# Edits to an antibody Fv against a bacterial PadR-family regulator

An aspartate at the start of a helix, beside a patch of β-strands, marks this site on a bacterial transcription regulator containing a PadR N-terminal domain. The binder is an antibody Fv. All structures and outcomes described here are predictions, and none comes from an experiment.

Target sequence: MAREQFQTLTEPMYYILLSLMEECCGVDIMEKVETISAGRVKVGPGTLYAMLSKFEENHIIVKTAEIGRRKSYVITDLGKEMVEKEYKRLRIMAEDGERYFRKKI

Starting Fv: VH: QVQLVQSGAEVKKPGASVKVSCKAFGYTFTSYFMHWVRQAPGQGLEWVGWIVPKSGYARYAQKFQGRVTMTRDTSISTAYMELSRLRSDDTAVYYCARDASRSGFSYLAYWGQGTMVTVSS VL: DIQMTQSPSSVSASVGDRVTIACQASQSINKLLNWYQQRPGKAPQLLIYKASTLQSGVPSRFSGSGSGTDFTLTINSLQPEDFATYYCQQGLSSPFTFGGGTKLEIK

Folding the sequences together gives this model.
């Protein structure tokens, strides 16, 4: 089982999975990642399709359409659980750091 | 208020085809996956396949590959399952069931009333 | 394909009894295990999803547990309406296979 390699998510993985909270095809995924991240995260086609293949193999996403070369995907309940877990982890880290960097009113 | 209403019972001879319909009410038909499950008399539940109503993309259990076709008509919120080259062991109640999740395949919260298909010579 | 094995195939019990039903998957399905109840002549009804979450309207005497490959449905204080057949189903990947069923009979 590949669960160990997904205990935490890289930044591209996190945003790709957020992009797939609703059904989305490959070209649109790249655009959504950039939009959601406000330009901070950009994923090229090669990297994207490699990650999508890994996610599908591990039941993190599922294919919902294939029309010619255009494939569409959506996140599974397993994938949602992974993203939520990572979100909570990141929030805790941000809260821990806040007392060191928060400016006074 | 979610309701799935299936077409009536069918009696078929071996070698024929049957097409069962499942009309959806009370929700946005294209937002949830539709599954088909059958149950032979006195037997357990057997997953046949599912369809993504928005795209028409479908997947079938290996046992039915090549004999089953799942389609839908989004204009009337209706899913269809067609089974061809019928055999006596295809005699079963066929259910449609809507996935409860928008991600579309983790659990079946809403079921049709079932359609009895009898295959006999 | 992920095979689902239920045990026992049938169980006899009295009103008020506590009953447990086991379900085993041939490989890990995390917590993606569903339980259905089917009364004679009726369509199945969802009882529990994601191993332990009760579907809306299901009495609290039903509970589910497990993760990975081994799962249990428990019915505390059986009622007359609970005499039915129970099926588990894995929700991880297509084909979404069912267990063979457990028939719960009076006495």
């Amino acid at each position: 089982m590949a669960r160990e390699q997904f205990q935490t998510l890289t930044e591209p993985m996190y945003y790709i999975l957020l992009s797939l909270m609703e059904e989305c095809c490959g070209v649109d995924i790249m655009e959504k990642v950039e939009t959601i991240s406000a330009g901070r995260v950009k994923v090229g086609p090669g990297t994207l399709y490699a990650m999508l293949s890994k996610f599908e193999e591990n039941h993190i996403i599922v294919k919902t359409a294939e029309i010619g070369r255009r494939k569409s995907y959506v996140i599974t309940d397993l994938g949602k659980e992974m993203v939520e877990k990572e979100y909570k982890r990141l929030r805790i880290m941000a809260e821990d750091g806040e007392r060191y960097f928060r400016k006074k009113i | 208020q979610v309701q799935l209403v299936q077409s009536g019972a069918e009696v078929k001879k071996p070698g024929a085809s049957v097409k069962v319909s499942c009309k959806a009410f009370g929700y946005t038909f294209t937002s949830y996956f539709m599954h088909w499950v059958r149950q032979a008399p006195g037997q357990g539940l057997e997953w046949v396949g599912w369809i993504v109503p928005k795209s028409g993309y479908a997947r079938y259990a290996q046992k039915f590959q090549g004999r089953v076709t799942m389609t839908r008509d989004t204009s009337i919120s209706t899913a269809y399952m067609e089974l061809s080259r019928l055999r006596s062991d295809d005699t079963a109640v066929y259910y449609c069931a809507r996935d409860a999740s928008r991600s579309g395949f983790s659990y079946l919260a809403y079921w049709g009333q079932g359609t009895m298909v009898t295959v006999s010579s | 394909d992920i095979q689902m094995t239920q045990s026992p195939s049938s169980v006899s019990a009295s009103v008020g009894d506590r009953v447990t039903i086991a379900c085993q998957a041939s490989q890990s399905i995390n917590k993606l295990l569903n339980w259905y109840q089917q009364r004679p002549g009726k369509a199945p009804q969802l009882l529990i999803y994601k191993a332990s979450t009760l579907q809306s309207g299901v009495p609290s005497r039903f509970s589910g547990s497990g993760s990975g490959t081994d799962f249990t449905l428990t019915i505390n204080s059986l009622q007359p309406e609970d005499f039915a057949t129970y099926y588990c189903q894995q929700g991880l990947s297509s084909p979404f296979t069912f267990g063979g069923g457990t028939k719960l009979e009076i006495k």

Numbering is sequential along each chain and follows no antibody scheme. At the start, the aspartate, target Asp77, forms hydrogen bonds with CDR-H3 serines and a salt bridge with light-chain Lys50. CDR-H2 lies along target Lys63 to Ala65, CDR-L1 meets target Arg3, Leu78 and Glu81, and CDR-L3 rests on target His59.

## Heavy-chain G104P

Heavy-chain Gly104, in CDR-H3, makes no persistent target contact. Its replacement by proline is computed to be roughly neutral, and the starting design remains the running best. The ring settles against target Val62 and Val74, while heavy-chain Ser106 stops packing against target Asp77, so gain and loss may cancel.

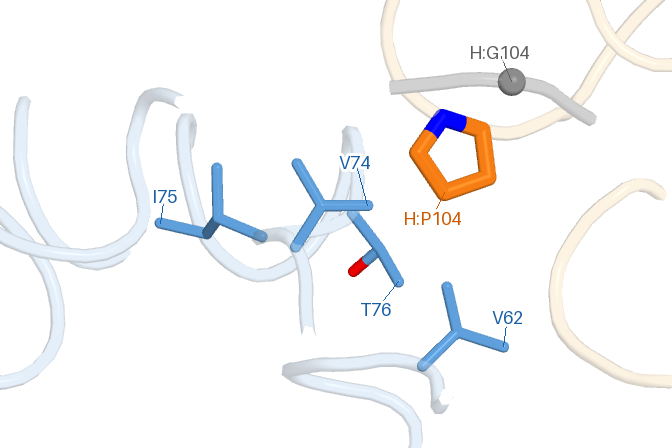
Heavy-chain G104P beside target Val62 and Val74, with the old side chain in gray, the new one in orange and target residues in blue. These views use one predicted model apiece and draw its polar contacts as dashes; the description keeps to bonds found in a majority of the models.

## Heavy-chain S55N and light-chain N30A

Heavy-chain Ser55, in CDR-H2, hydrogen-bonds to the target Thr64 backbone and touches Ala65. Light-chain Asn30, in CDR-L1, contacts target Arg3 and Leu78 and hydrogen-bonds to Glu81. The mutant is expected to reduce affinity sharply and is dropped. It cannot be placed reliably on the target. Alanine cannot make the side-chain bond to target Glu81, but either edit could be responsible.

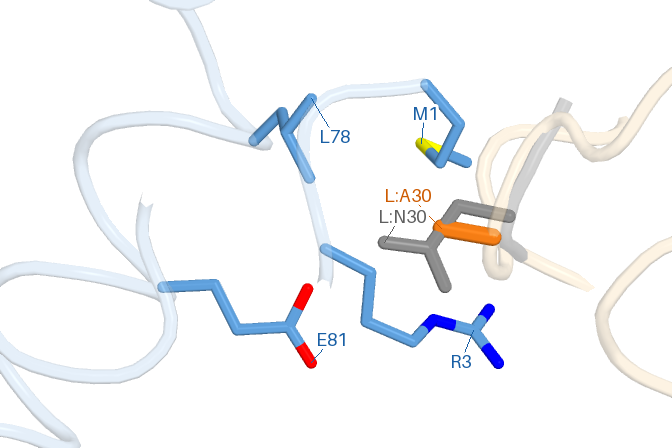
Light-chain N30A near target Arg3, Leu78 and Glu81.

## Heavy-chain G104P and F105T, light-chain N30Y and L32F

In CDR-H3, heavy-chain Gly104 has no stable partner and Phe105 lies against target Val62 and Thr76. In CDR-L1, light-chain Asn30 meets target Arg3, Leu78 and Glu81, while light-chain Leu32 only grazes target Asp77 and Leu78. The combination is computed to be favorable and becomes the running best.

Heavy-chain Pro104 covers target Val62 and Val74, although heavy-chain Thr105 scarcely reaches target Asp77 and heavy-chain Ser106 loses its hold there. Light-chain Tyr30 hydrogen-bonds to target Arg3, light-chain Phe32 packs against target Asp77 and Leu78, and light-chain Lys31 gains a salt bridge to target Glu81. The aromatic rings plausibly fill space beside the helix, but no single edit can be credited.

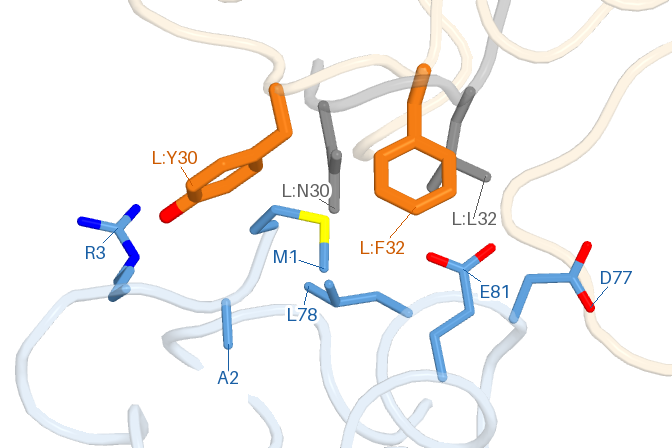
Light-chain N30Y and L32F with target Arg3, Asp77, Leu78 and Glu81.

## Light-chain L92N

Light-chain Leu92, in CDR-L3, rests against target His59. Asparagine here is expected to reduce affinity, so leucine stays. The amide hydrogen-bonds to target Arg3 instead, and heavy-chain Pro104 exchanges its packing on target Val62 for a backbone bond with Asp77. The new polar contacts apparently do not repay the lost packing.

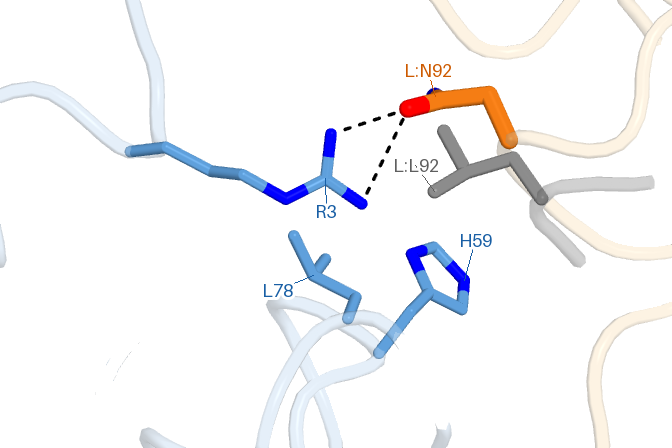
Light-chain L92N among target Arg3, His59 and Leu78.

## Heavy-chain A58T and light-chain P95V

Neither heavy-chain Ala58 in CDR-H2 nor light-chain Pro95 in CDR-L3 contacts the target consistently. The mutant is expected to enhance affinity, and both edits join the running best. The new residues also make no lasting contact, and light-chain Ser93 loses touch with target His59. The contacts do not explain the gain, though altered loop shape is a possibility.

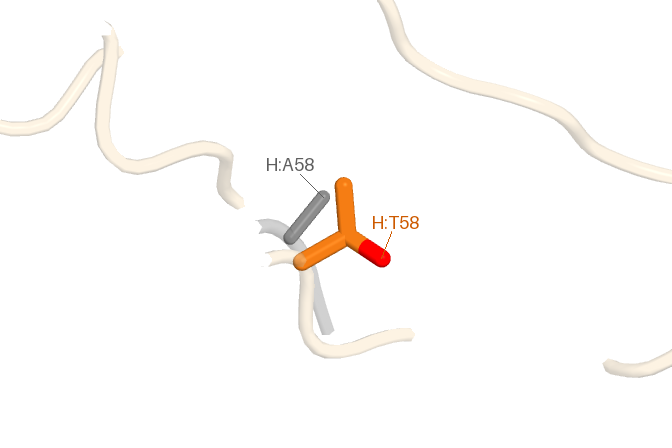
Heavy-chain A58T, with no target residue near enough to draw.

## Heavy-chain P104G and Y107F, light-chain F32L and V95P

Heavy-chain Pro104 covers target Val62 and Val74, and light-chain Phe32 now spans target Asp77, Leu78 and Glu81. Heavy-chain Tyr107 and light-chain Val95 have no regular target partner. These edits are computed to be strongly unfavorable and are discarded. No dependable binding pose emerges. Undoing three accepted edits may remove packing and loosen CDR-H3, although Y107F could also contribute.

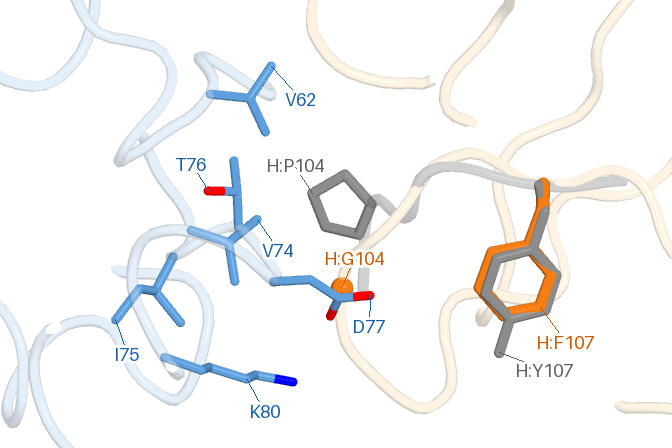
Heavy-chain P104G and Y107F, laid onto the earlier design's pose, with target Val62, Val74, Asp77 and Lys80.

## Heavy-chain D99L

Heavy-chain Asp99 sits at the base of CDR-H3 without a stable target contact. Leucine is computed to be favorable and enters the running best. It does not engage the target either, but heavy-chain Phe33 now reaches target Val62, and heavy-chain Ser103 and Thr105 hydrogen-bond to target Asp77, the threonine to its backbone. Replacing a charge with a nonpolar side chain may seat the loop better.

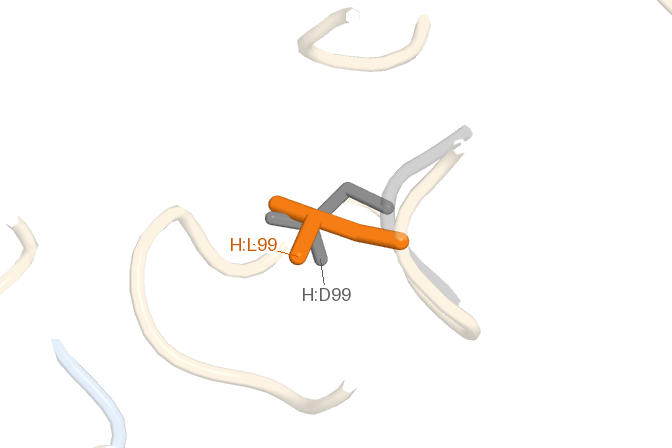
Heavy-chain D99L, with no target residue close enough to show.

## Light-chain S94Y

Light-chain Ser94, in CDR-L3, touches target Val62. The tyrosine mutant is expected to reduce affinity and is set aside. Tyrosine keeps that contact, but heavy-chain Phe33 loses it, and light-chain Ser93, back on target His59 in the running best, disengages. The ring probably crowds its neighbors.

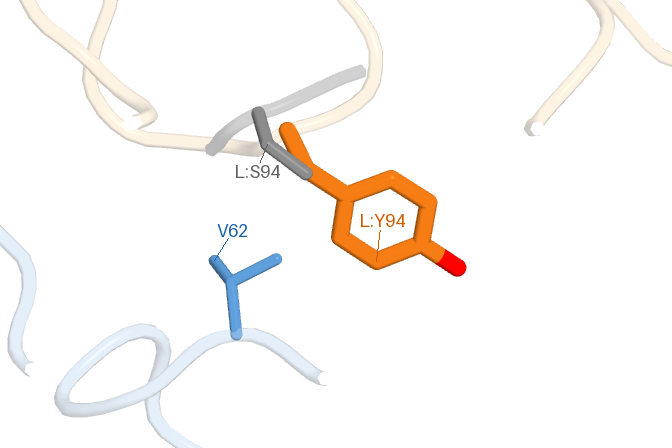
Light-chain S94Y next to target Val62.

## Heavy-chain S55N and T105I, light-chain F32L and S94P

Heavy-chain Ser55 and Thr105 bond to the target backbone at Thr64 and Asp77, respectively. Light-chain Phe32 lies on the helix, and light-chain Ser94 on target Val62. The mutant is computed to be highly unfavorable and is not kept.

Heavy-chain Asn55 retains its bond but leaves target Ala65. Heavy-chain Ile105, lacking a hydroxyl, loses its bond and meets target Val62. Light-chain Leu32 only brushes target Leu78, while light-chain Pro94 touches target His59 and Val62. Heavy-chain packing along the strand also thins, so several losses probably add up.

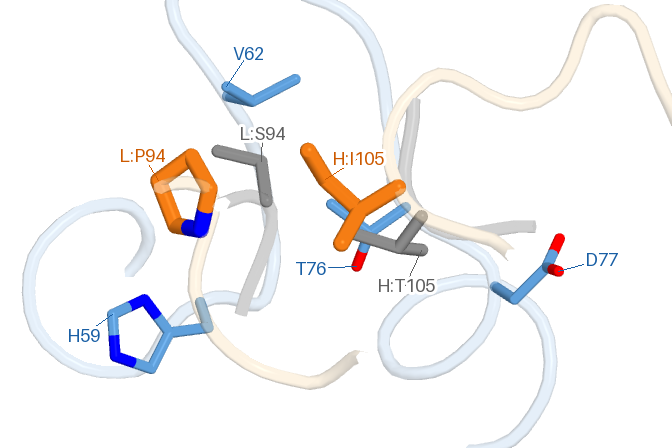
Heavy-chain T105I and light-chain S94P with target His59, Val62, Thr76 and Asp77.

## Light-chain K31R and F32Y

Light-chain Lys31 forms a salt bridge with target Glu81, and light-chain Phe32 covers target Asp77, Leu78 and Glu81. Affinity is expected to stay about the same, and the running best stands. Arginine gives up the salt bridge, whereas tyrosine keeps most of the packing and hydrogen-bonds to target Glu81 and the Asp77 backbone. These changes may offset each other.

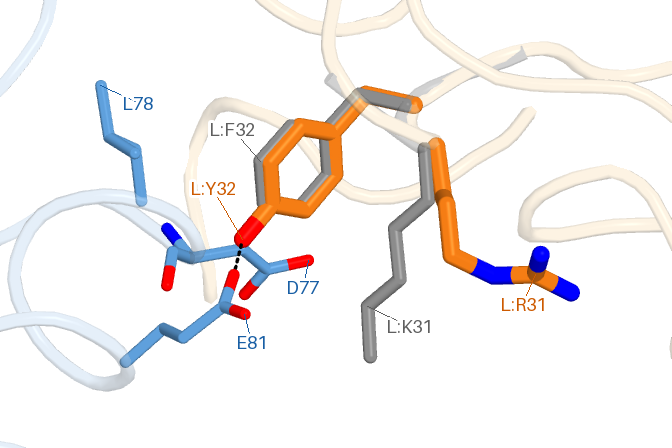
Light-chain F32Y and K31R beside target Asp77, Leu78 and Glu81.

## Heavy-chain Y57I and P104Y

Heavy-chain Tyr57, in CDR-H2, stretches along target Lys63 to Glu66, and heavy-chain Pro104 now contacts target Val62 and Val74 to Thr76. The pair is computed to be unfavorable and is dropped. Isoleucine falls short of target Glu66. The new tyrosine gains a backbone-mediated bond with target Lys80 but loses Ile75, and heavy-chain Ser103 and Thr105 release target Asp77. Extra bulk may displace the loop, though neither edit is tested alone.

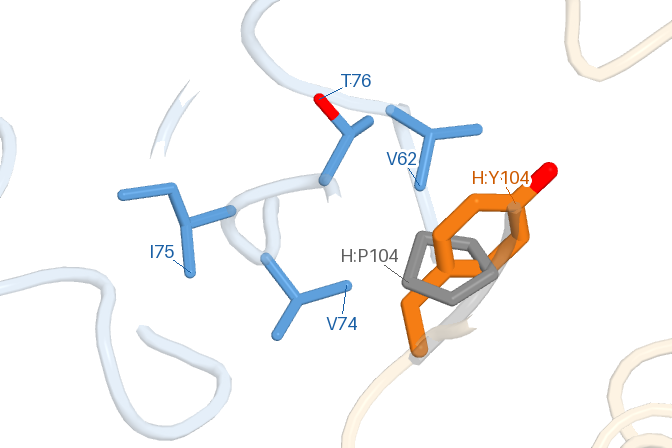
Heavy-chain P104Y with target Val62, Val74, Ile75 and Thr76.

## Light-chain Y30M and K50Y

Light-chain Tyr30 lies against target Arg3 and Leu78, and light-chain Lys50, in CDR-L2, pairs with target Asp77. The mutant is computed to be about neutral and is not adopted. Methionine keeps only target Leu78. The new tyrosine replaces the salt bridge with a hydrogen bond to target Glu81, and heavy-chain Thr105 gains a bond to target Asp77. Neutral donors may thus compensate for the lost charge.

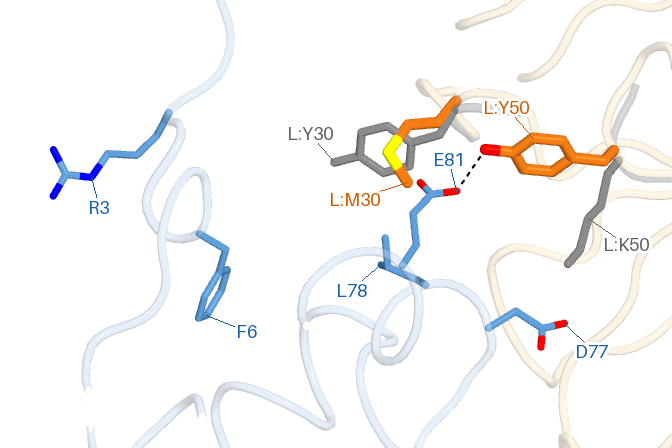
Light-chain Y30M and K50Y near target Arg3, Asp77, Leu78 and Glu81.

## Heavy-chain S55I and T105N

Heavy-chain Ser55 bonds to the target Thr64 backbone and touches Ala65, while heavy-chain Thr105 bonds to the target Asp77 backbone and touches Thr76. The edits are expected to reduce affinity, and neither is retained. Asparagine reproduces the threonine's contacts, but isoleucine keeps only the packing on target Ala65. The missing hydrogen bond is a likely cause, although heavy-chain Phe33 and Pro104 also lose some packing.

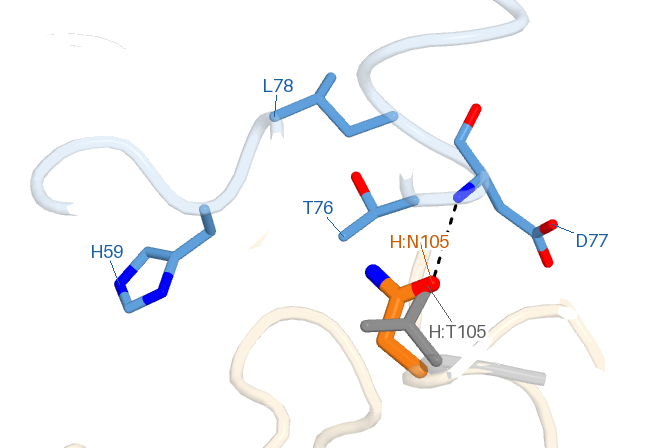
Heavy-chain T105N with target His59, Thr76, Asp77 and Leu78.

## Heavy-chain S55H and P104V, light-chain L92H and S93H

Heavy-chain Ser55 holds the target Thr64 backbone, and heavy-chain Pro104 sits on the strands. Light-chain Leu92 contacts target His59 and Leu78, and light-chain Ser93 shares the histidine. This mutant is expected to reduce affinity greatly and is discarded.

Heavy-chain His55 bonds to target Glu23 in place of Thr64, and heavy-chain Val104 misses target Ile75. Light-chain His92 makes only glancing contact, while light-chain His93 hydrogen-bonds to target His59. As with L92N, new polar bonds seem a poor exchange for close packing.

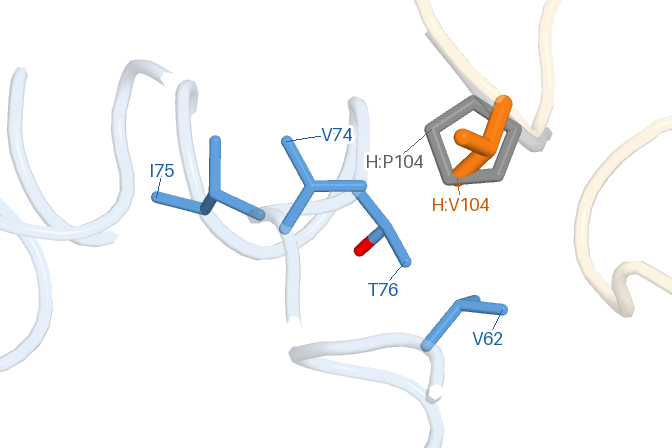
Heavy-chain P104V beside target Val62, Val74, Ile75 and Thr76.

## Light-chain S94W

Light-chain Ser94 shares target Val62 with several heavy-chain residues. Tryptophan is computed to be unfavorable, so serine remains. The indole contacts target Val62 and Thr76, but heavy-chain Phe33 and Pro104 come off the valine, and heavy-chain Ser103 switches from target Asp77 to Lys80. Together with S94Y, this suggests too little room for a large ring.

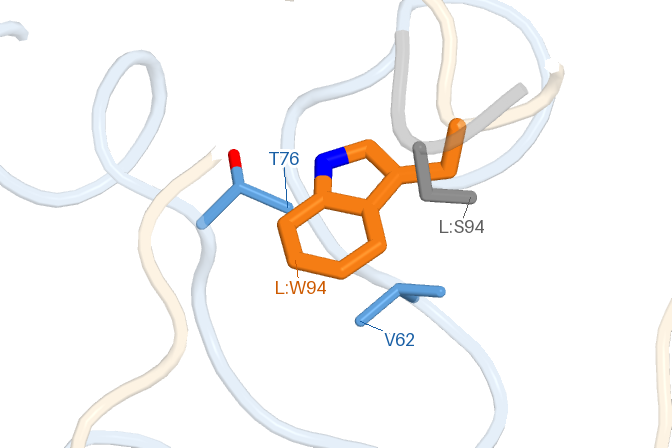
Light-chain S94W with target Val62 and Thr76.

## Heavy-chain W50V, V52H and P104R, light-chain Y30D

In CDR-H2, heavy-chain Trp50 and Val52 touch target Val62 and Thr64, respectively. Heavy-chain Pro104 covers the strands, and light-chain Tyr30 meets target Arg3 and Leu78. The set is computed to be very unfavorable and is rejected.

The Fv shifts on the target. Heavy-chain His52 still reaches target Thr64, but heavy-chain Val50 disengages, heavy-chain Arg104 makes only a backbone bond with target Asp77, and light-chain Asp30 skims target Leu78. Smaller or charged residues probably cover these nonpolar surfaces poorly.

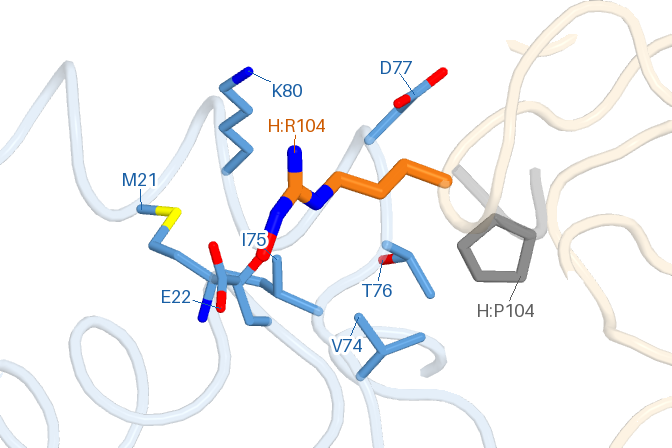
Heavy-chain P104R near target Glu22, Val74, Thr76, Asp77 and Lys80.

## Heavy-chain S106G and light-chain S93Y

Heavy-chain Ser106 has only marginal contact with target Asp77, and light-chain Ser93 rests on target His59. The mutant is expected to reduce affinity and is not carried forward. Both new residues keep those contacts, but light-chain Leu92 loses target His59. Tyrosine may crowd out the leucine, or glycine may loosen CDR-H3.

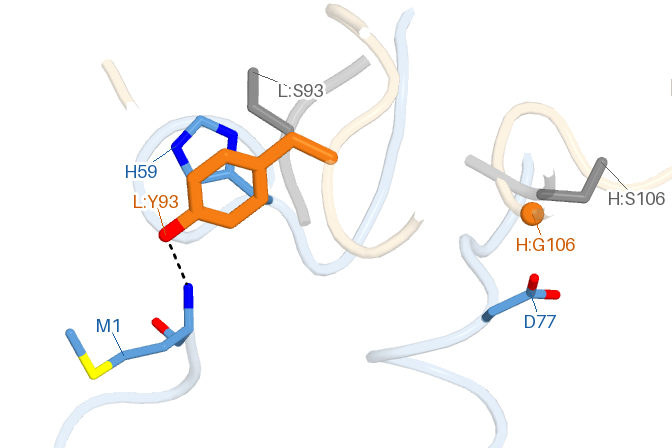
Light-chain S93Y and heavy-chain S106G with target His59 and Asp77.

## Heavy-chain T105F, light-chain Y30N, K31R and F32L

Heavy-chain Thr105 engages target Thr76 and the Asp77 backbone, while light-chain Tyr30, Lys31 and Phe32 together cover target Arg3, Asp77, Leu78 and Glu81. The edits are computed to be strongly unfavorable, leaving the running best unchanged. Heavy-chain Phe105 packs against target Val62 and Thr76 without the backbone bond. CDR-L1 loses its salt bridge and keeps only faint contacts, which suggests that a looser fit on the helix contributes.

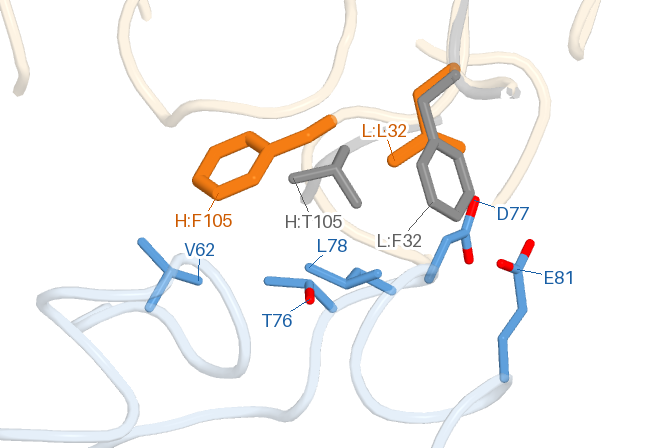
Heavy-chain T105F and light-chain F32L with target Val62, Thr76, Asp77, Leu78 and Glu81.

## The final design and what the predictions favor

The overall best is the design reached with heavy-chain D99L. It also carries heavy-chain A58T, G104P and F105T and light-chain N30Y, L32F and P95V. It is computed to be far more favorable than the start, and its interface is predicted with confidence.

Final Fv: VH: QVQLVQSGAEVKKPGASVKVSCKAFGYTFTSYFMHWVRQAPGQGLEWVGWIVPKSGYTRYAQKFQGRVTMTRDTSISTAYMELSRLRSDDTAVYYCARLASRSPTSYLAYWGQGTMVTVSS VL: DIQMTQSPSSVSASVGDRVTIACQASQSIYKFLNWYQQRPGKAPQLLIYKASTLQSGVPSRFSGSGSGTDFTLTINSLQPEDFATYYCQQGLSSVFTFGGGTKLEIK

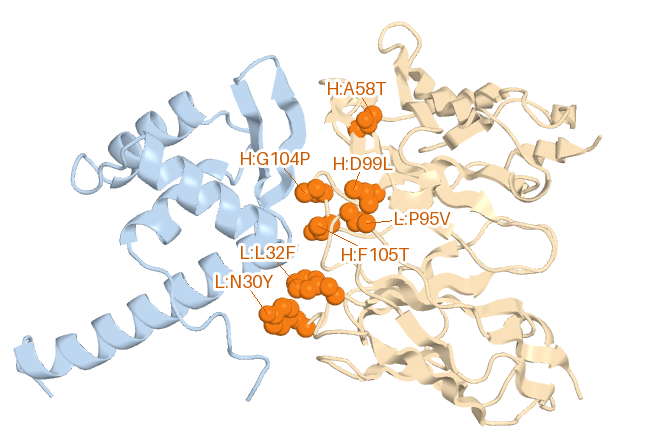
The final complex, with the target in pale blue, the binder in pale orange and side chains that differ from the start as orange spheres.

On the target strands, the predictions favor close nonpolar packing. Heavy-chain Phe33, Trp50 and Pro104 surround target Val62, and heavy-chain Val52 and Tyr57 lie over target Thr64. A small hydrogen-bonding residue appears to suit heavy-chain position 55, although its replacements are tested only alongside other edits.

At the helix, they favor hydrogen-bond donors for target Asp77, supplied by heavy-chain Ser103 and Thr105, and an aromatic ring at light-chain position 32. Light-chain Lys31 and Lys50 pair with target Glu81 and Asp77, though mutants that trade either salt bridge for hydrogen bonds fare about as well. Sizeable, mostly nonpolar residues at light-chain positions 30 and 92 cover target Leu78 and His59. Behind the interface, leucine is preferred to aspartate at heavy-chain position 99.

The predictions disfavor large rings at light-chain position 94 and polar replacements for light-chain Leu92. Combined edits also caution against bulky or charged residues at heavy-chain position 104, and against giving up established packing for a new hydrogen bond.